# Fitting a helical minibinder to a She9 / Mdm33 family protein

A binding site made mostly of helices poses a problem of matching surfaces. Here, leucines, isoleucines, valines and alanines lay among serines, tyrosines and lysines, so a binder had to cover nonpolar patches while accommodating their polar and charged neighbours. The target was a She9 / Mdm33 family protein from Ruminococcus sp., possibly a single domain of it, and the binder was a 69-residue miniprotein.

Target sequence: MDYEYYYNNAKNRYYDACSEINSKENRISELRNEKKRLINDINGYSAEITKYTAALDALEKAVKTRDDVVRSCDKSQSSIEEANVNFSGMVASSNVTAKNLSDVYKTDTRNKINGVYEQLNLKKSSLNTKIAELKRQKSDSETALSLRESEIRNANSDIGYWESVKHNSSIDMEYYKKKMEEDT

Starting binder: MIEKKLKKLGEKLEELVDRLEEKNDDDFDDDDFDDIYEEIEGAIEILEEIIKVLKKQVKLLKKENKEKK

Predicted complex (target, then binder):
């Protein structure tokens, strides 16, 4: 039996196993750093989502308040017009003031109120878009984190395999070295 | 004059709208939201003043109608 051949074969398997273990350990170190970055990103996205959701809730309340304001203003303007039409023996200066106020409301103020709420609705739409984008970014980071965790598990499993190869080849090296020494 | 006060309140709303339009950039940041929140609170205050002006006039007209013979 050529014991030198088997010794060299075991020695090559031993050093191949050492090389694979070092490679996998380096990869695990890189993966752990990537996980830390991803966790920080996920936490940042979550904080921003919470903040912009609170802003969106405030805008939704403001839009609802606008409906109440417009209803109250329109009712008041209608009451002004009804009083002017139906009042007999009215003071002429009071009629002119009430008419002027109603005209300013209908031709100017009402449009400017609508302009405010058009801008509030645009801001609401922008916040919804930003929140959706942040949720997508968070979901992508969570998927990448899960992948890194799977890669670490696979690398650890590979290390376990190569540790077994290293152990068994070390035993074989010792055996064949002893056999070579016995032949001389 | 009450109608002049209403017109001034409308001008304040228009200035507020102009400021909100300037904040309609896609590059939202944390400082932009704080500014938008301040503008929303300002809008609510102006709208409450408009309601007061209109309700004051309604009250005056109802009082004058009751005082008619």
């Amino acid at each position: 039996m050529d014991y030198e051949y088997y010794y060299n074969n075991a020695k090559n398997r031993y050093y191949d196993a050492c090389s694979e273990i070092n490679s996998k350990e380096n990869r695990i170190s890189e993966l752990r750093n990537e996980k830390k970055r991803l966790i920080n990103d996920i936490n940042g996205y979550s904080a921003e989502i919470t903040k912009y959701t609170a802003a969106l809730d405030a805008l939704e309340k403001a839009v609802k308040t606008r409906d109440d304001v417009v209803r109250s203003c329109d009712k008041s303007q209608s009451s002004i017009e009804e009083a002017n039409v139906n009042f007999s023996g009215m003071v002429a200066s009071s009629n002119v003031t009430a008419k002027n106020l109603s005209d300013v409301y209908k031709t100017d103020t009402r449009n400017k109120i609508n302009g405010v709420y058009e801008q509030l609705n645009l801001k609401k739409s922008s916040l919804n878009t930003k929140i959706a984008e942040l949720k997508r970014q968070k979901s992508d980071s969570e998927t990448a984190l899960s992948l890194r965790e799977s890669e670490i598990r696979n690398a650890n499993s590979d290390i376990g395999y190569w540790e077994s190869v290293k152990h068994n080849s070390s035993i074989d090296m010792e055996y064949y070295k002893k056999k070579m020494e016995e032949d001389t | 004059m009450i109608e002049k006060k209403l017109k001034k309140l409308g001008e304040k709303l228009e200035e507020l709208v102009d400021r909100l339009e300037e904040k309609n950039d896609d590059d939202f940041d944390d400082d932009d939201f704080d500014d938008i929140y301040e503008e929303i609170e300002g809008a609510i205050e102006i709208l409450e003043e408009i309601i007061k002006v209109l309700k004051k006039q309604v009250k005056l007209l109802k009082k004058e109608n009751k005082e008619k013979k």

The structures, and every verdict on whether binding rose, fell or held, came from computation rather than measurement.

The binder's first and third helices made most of the contact, with a loop and a short second helix between them. A script chose the mutations, applying each set to the running best, which began as the starting design.

## Trial 1: L13Y/K23R

In the L13Y/K23R variant, the binder's predicted hold on the target was far weaker. L13, on the first helix, had rested against the target's K112, I113 and V116, while K23, in the loop, had a backbone hydrogen bond to the target's K123. The variant could not be placed reliably, so its contacts were unknown. A bulky tyrosine may have overfilled the leucine's space, though K23R could have contributed. The starting design stayed.

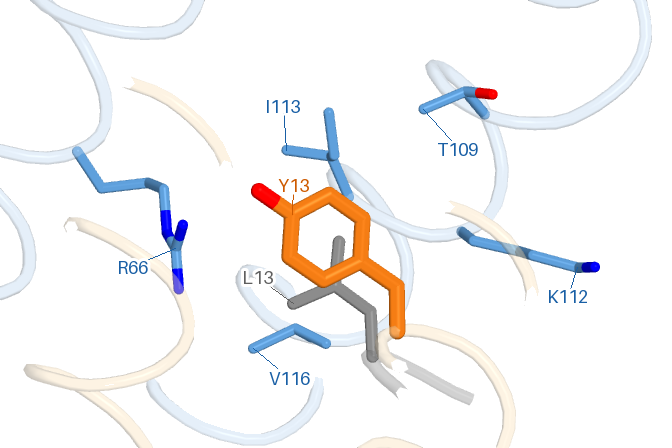
L13Y beside the target's K112, I113 and V116, with the old side chain in gray, the new one in orange and target residues in blue. In every panel, a dashed line is a polar contact in that particular model; the description keeps to bonds found in a majority of the models.

## Trial 2: E3Q/I50L/E64F

The E3Q/I50L/E64F variant was predicted to bind much worse. E3, near the binder's N-terminus, had lain against the target's N100 and L101, whereas glutamine only grazed T97 and N100. On the third helix, L50 kept the contacts with the target's T109 and I113 and added C73. F64 traded a hydrogen bond to the target's S94 for contact with F87 and M90.

The binder's L6 also lost the target's Y105 and T109, and its I36 lost K123. The new nonpolar contacts apparently did not make up for this loosening, and the variant was dropped.

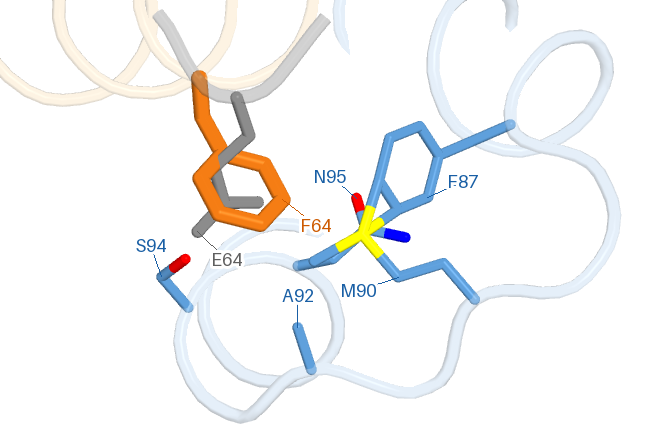
E64F with the target's F87, M90 and S94.

## Trial 3: E14Q/Q57R/K68R

With E14Q/Q57R/K68R, the modelled interaction was strongly disfavoured. Neutral Q14, on the first helix, still touched the target's K112 but gave up the salt bridge. On the third helix, Q57 had met the target's I80, A98 and L101, and arginine retained only L101. R68 left the target's F87 and merely brushed M90. Losing an ion pair and bringing a charge to a nonpolar patch were both plausible costs. None of these mutations was kept.

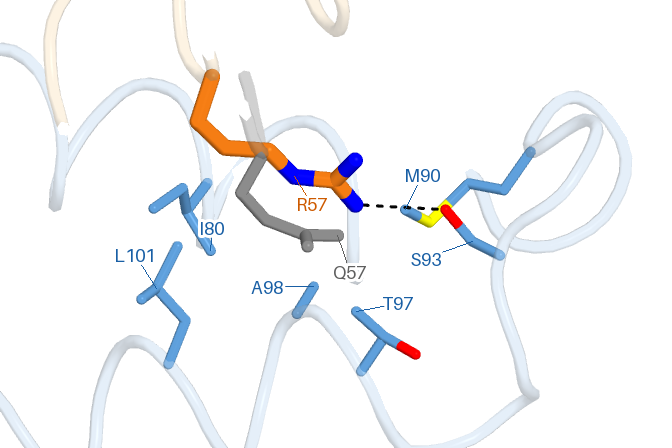
Q57R near the target's I80, A98 and L101.

## Trial 4: E3V/Q57M

The E3V/Q57M variant probably bound more strongly, according to the prediction. V3 kept glutamate's contacts with the target's N100 and L101. M57 kept the target's I80, A98 and L101 and added T97. Elsewhere, the binder's I51 reached the target's S72, and its L61 reached S94.

Both mutations put nonpolar side chains beside the target's L101, which may explain why they fared better than the sets containing glutamine at 3 or arginine at 57. Their separate shares were unknown, and together they became the running best.

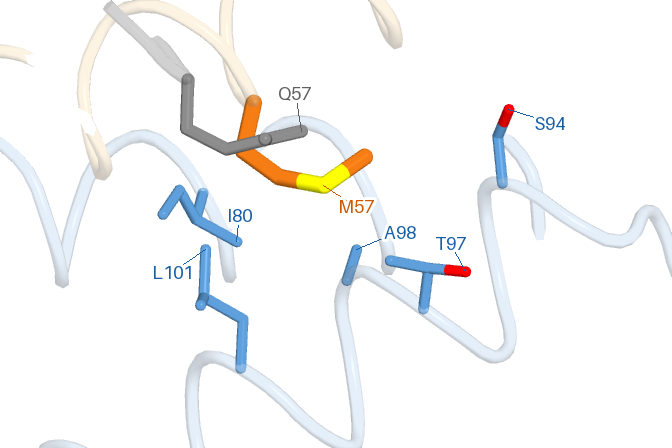
Q57M among the target's I80, T97, A98 and L101.

## Trial 5: I36V/L47D

The computed hold of the I36V/L47D variant was far weaker. Both sites were on the third helix, where I36 had touched the target's K123 and L47 had sat among V69, V70, C73 and I113. No dependable bound structure emerged. Burying a carboxylate among nonpolar groups is costly, making aspartate the likelier culprit, although the shorter valine was not tested alone. The running best was unchanged.

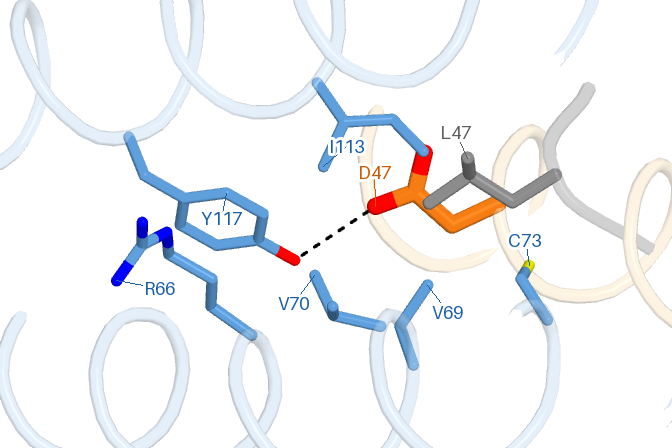
L47D among the target's V69, V70, C73 and I113.

## Trial 6: E21K/D29E/Y37E

The E21K/D29E/Y37E variant was expected to bind the target better. K21, on the first helix, touched the target's Q119 as glutamate had. Position 29, on the second helix, had no lasting contact before or after. On the third, Y37E gave up contact with the target's A58.

The binder's V17 gained the target's Q119, I36 gained L59 and I40 gained A58. Meanwhile, L20 lost its backbone hydrogen bond to the target's K123, and I51 and M57 lost S72 and T97, respectively. Removing the tyrosine may have let the third helix settle differently, but the contacts did not clearly explain the gain. All three mutations joined the running best.

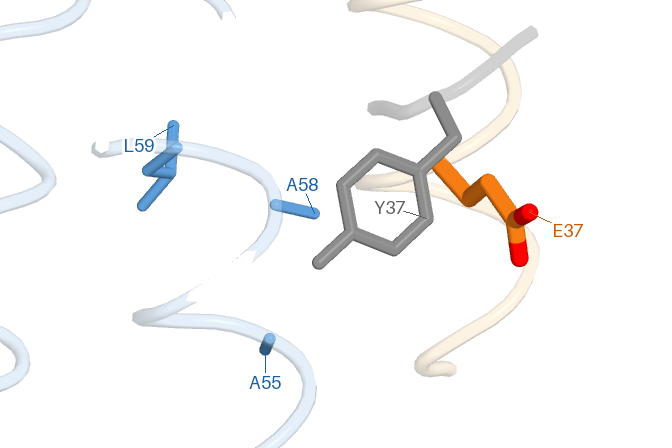
Y37E opposite the target's A55, A58 and L59.

## Trial 7: F33P/I44L/L61M

Under F33P/I44L/L61M, all on the third helix, the predicted interaction was essentially unaffected. Positions 33 and 44 had made no consistent contact, but P33 now met the target's K51 and Y52, and L44 met A62. M61 kept the target's A83 and A98 while exchanging I80 for N84. The binder's D31 gained a backbone hydrogen bond to the target's Y52 and a salt bridge to K123, and its I36 moved from L59 to L127. The extra contacts brought no clear advantage, so the running best stood.

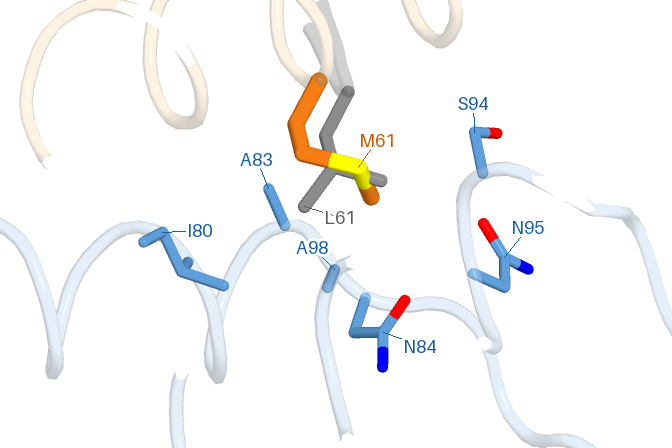
L61M near the target's I80, A83, N84 and A98.

## Trial 8: G10V/I36K

The G10V/I36K variant probably bound far less strongly, going by the model. G10, on the first helix, had only skimmed the target's K112, and I36 had leaned on its L59. The new complex was too uncertain to interpret. Valine may have crowded a spot occupied by glycine, or lysine may have been unwelcome between the target's nonpolar L59 and positive K123. Both were discarded.

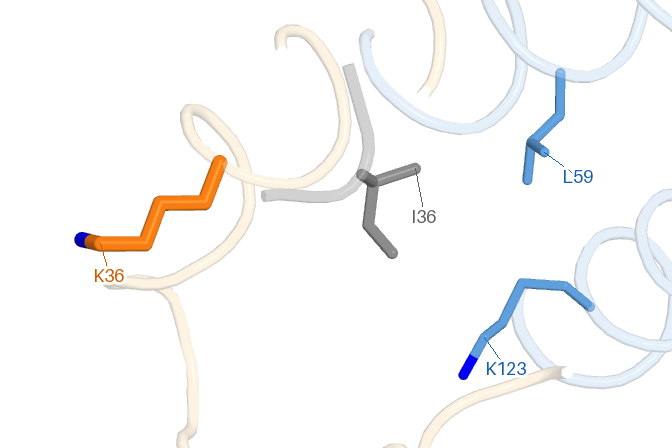
I36K laid onto the earlier design's pose, with the target's L59 and K123.

## Trial 9: L20I/D25L/L61M

In the L20I/D25L/L61M variant, the modelled hold was weaker. On the first helix, position 20 shifted from the target's Q119 to K123. On the second, L25 reached the target's K123 and L127, where aspartate had made no regular contact. M61 lost the target's I80 but gained N84 and F87.

The binder's K21 and F28 formed backbone hydrogen bonds to the target's K123 and K51, respectively, while V17, I36 and I40 lost Q119, L59 and A58. This undid contacts gained in trial 6, perhaps accounting for the decline. The variant was set aside.

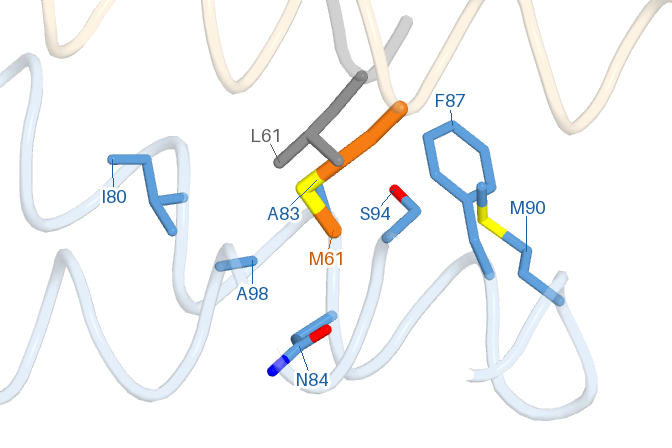
L61M with the target's I80, A83, N84 and F87.

## Trial 10: I44L/V58I/L61M

The I44L/V58I/L61M variant was predicted to bind about as well. L44 made only glancing contact with the target's T65 and Y117. I58, further along the third helix, preserved valine's contacts with the target's S76, S79 and I80. M61 kept all of leucine's partners and added the target's N84, F87 and M90, though the binder's K68 lost F87. This stretch seemed to tolerate slightly larger or longer nonpolar side chains without rewarding them, and the running best remained.

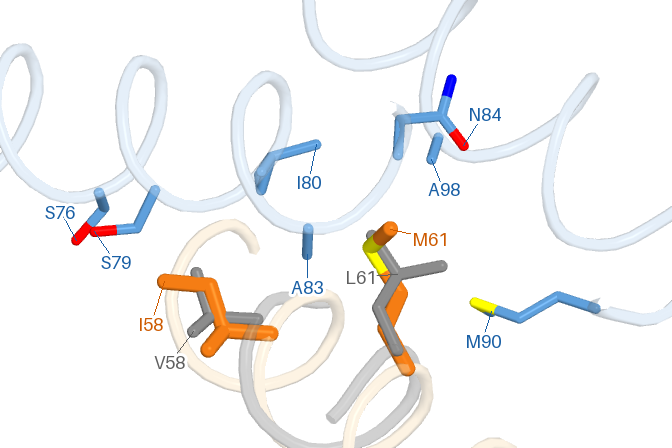
L61M and V58I along the target's S76, S79, I80 and A83.

## Trial 11: L47E/K68N

With L47E/K68N, the computed interaction was heavily disfavoured. L47 had nestled against the target's V69, I113 and Y117, and K68 had lain on its F87. The variant had no trustworthy placement and was dropped. A second acid at 47 strengthened the inference that this patch needed a nonpolar partner, though K68N was not ruled out.

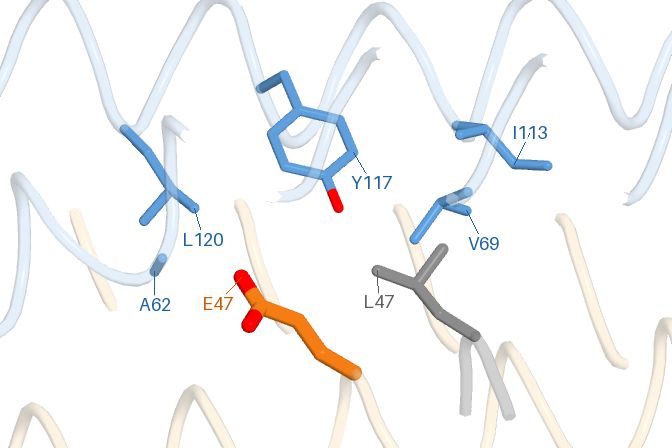
L47E laid onto the earlier design's pose, among the target's V69, I113 and Y117.

## Trial 12: V17A/D25L

The V17A/D25L variant probably bound as strongly, by the same calculation. A17 kept the target's V116 but lost Q119, and L25 again met the target's K123 and L127. The binder's L20 gained the target's L120 and a backbone hydrogen bond to K123, and D30 paired with K51, while I36 lost L59 and K68 lost F87. Gains and losses may have cancelled, and the running best was retained.

Since D25L and L61M had now each appeared in neutral variants, L20I became the leading suspect in trial 9.

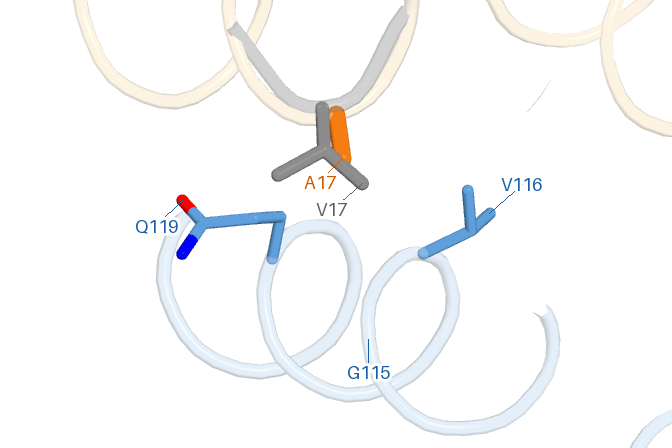
V17A beside the target's G115, V116 and Q119.

## Trial 13: L6K/D25H

The L6K/D25H variant had a far weaker predicted hold. L6, on the first helix, had covered the target's L101, V104, Y105 and T109, whereas D25 had no persistent partner. The modelling found no convincing arrangement for the variant. Putting a charge on that largely nonpolar surface seemed the more likely cause, and neither mutation was carried forward.

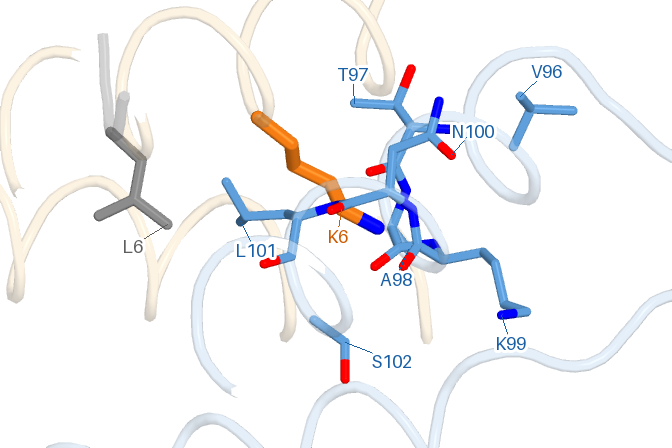
L6K laid onto the earlier design's pose, near the target's N100 and L101.

## Trial 14: F28Y/V58T

The F28Y/V58T variant was expected to bind worse. Position 28, on the second helix, made no sustained contact either way. T58 kept the target's S79 but lost S76 and I80. Among other shifts, the binder's N24 hydrogen-bonded to the backbone of the target's Q119, while I36 lost L59 and I50 lost I113.

Threonine resembles valine in shape but replaces a methyl with a hydroxyl. Given that isoleucine had been tolerated, polarity at 58 was a plausible cost. The running best stayed.

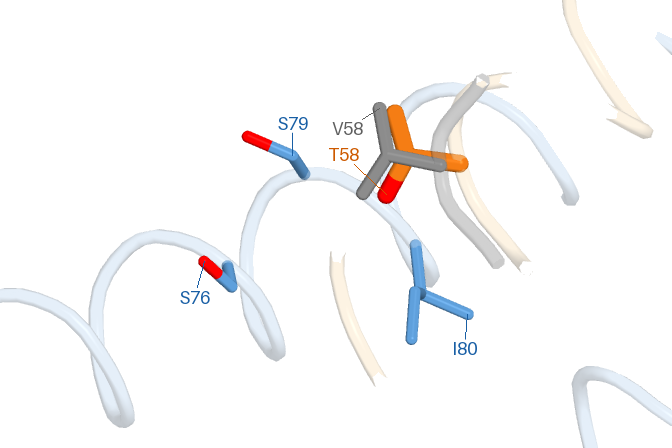
V58T facing the target's S76, S79 and I80.

## Trial 15: E11D/V17A

Under E11D/V17A, the predicted interaction was about the same. On the first helix, E11 had hardly reached the target's K112. Aspartate formed a salt bridge with it but also approached the target's negative D108, so attraction and repulsion may have offset each other. A17 again kept the target's V116 and lost Q119, while the binder's L20 gained L120 and its K7 lost V104. The variant was not adopted.

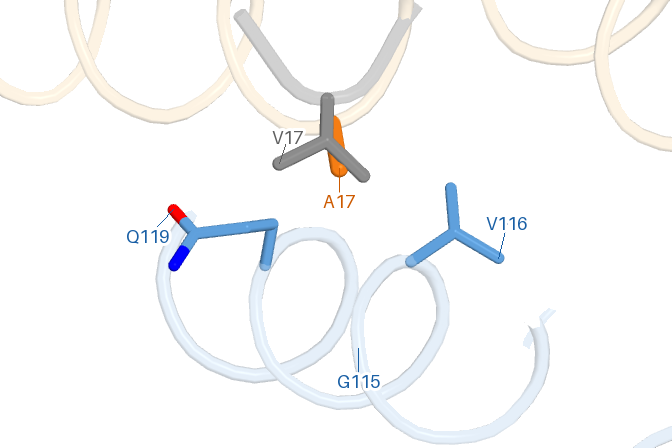
V17A with the target's V116 and Q119.

## Trial 16: I40V/L54A

The I40V/L54A variant probably bound much less strongly, judging by the computation. On the third helix, I40 had covered the target's A58 and L59, and L54 had fitted among C73, L101 and Y105. No reliable complex was obtained. Both mutations removed nonpolar bulk, and alanine in particular may have left a cavity. The running best was kept.

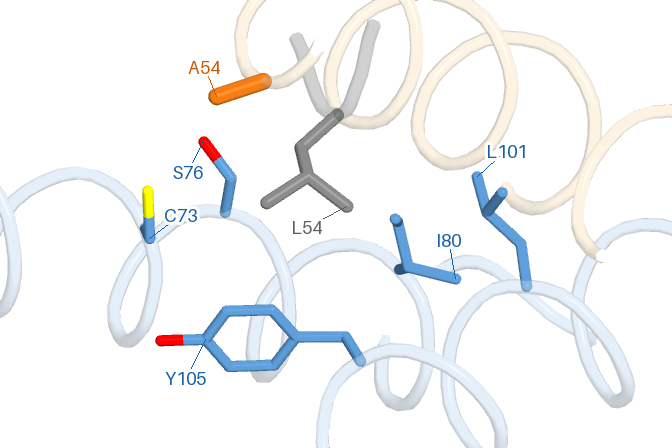
L54A laid onto the earlier design's pose, among the target's C73, L101 and Y105.

## Trial 17: L13I/L54I/L61H

In the L13I/L54I/L61H variant, the modelled hold was far weaker. The binder's L13 had met the target's K112, I113 and V116, its L54 had met C73, L101 and Y105, and its L61 had met I80, A83 and A98. The variant's position was unresolved. Isoleucine branches closer to the backbone than leucine and may have fitted poorly, while histidine brought a polar ring to a nonpolar patch. These effects could not be separated, and the variant was dropped.

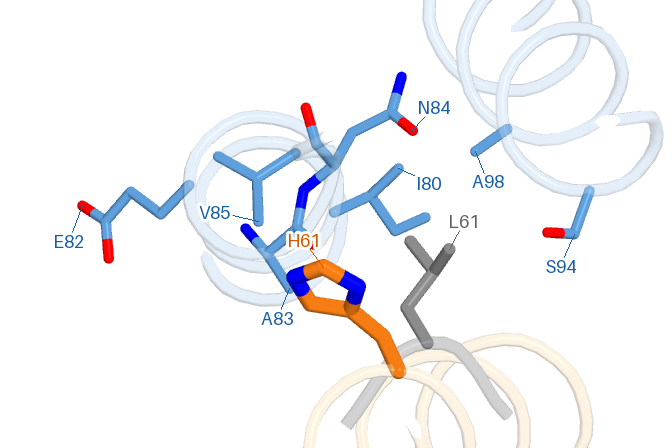
L61H laid onto the earlier design's pose, near the target's I80, A83 and A98.

## The final design

The overall best came from trial 6 and carried E3V/E21K/D29E/Y37E/Q57M. It was predicted to bind far better than the starting design, with a confidently modelled interface.

Final binder: MIVKKLKKLGEKLEELVDRLKEKNDDDFEDDDFDDIEEEIEGAIEILEEIIKVLKKMVKLLKKENKEKK

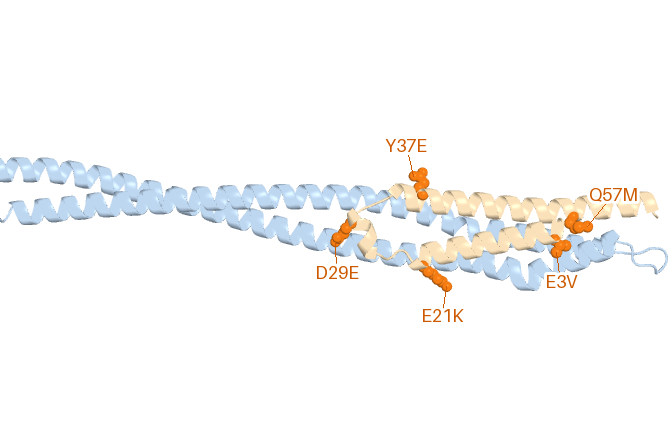
The final complex, with the target in pale blue, the binder in pale orange and the side chains that differ from the start as orange spheres.

## What this target wants from a binder

The predictions favoured a continuous nonpolar face, with leucines at binder positions 6, 13, 47 and 54 and isoleucines at 36, 40 and 50. These covered the target's L59, V69, C73, L101, Y105, I113 and V116. Valine at binder position 3 and methionine at 57 were favoured together beside the target's L101. The binder tolerated valine or isoleucine at 58, leucine or methionine at 61, and valine or alanine at 17.

At the edges, the best design kept the salt bridge from binder E14 to target K112 and the hydrogen bond from binder E64 to target S94. Binder K21, E29 and E37 were favoured as a set, while extra contacts from positions 25, 33 and 44 brought no evident gain.

Because mutations came in groups, the warnings are inferences. The predictions argued against charges at binder positions 6, 36, 47 and 57, polar groups at 58 and 61, added bulk at 10 and 13, and shrinking or reshaping the leucine at 54. Above all, they favoured well-fitted nonpolar side chains along the two long helices, with charges kept to the margins.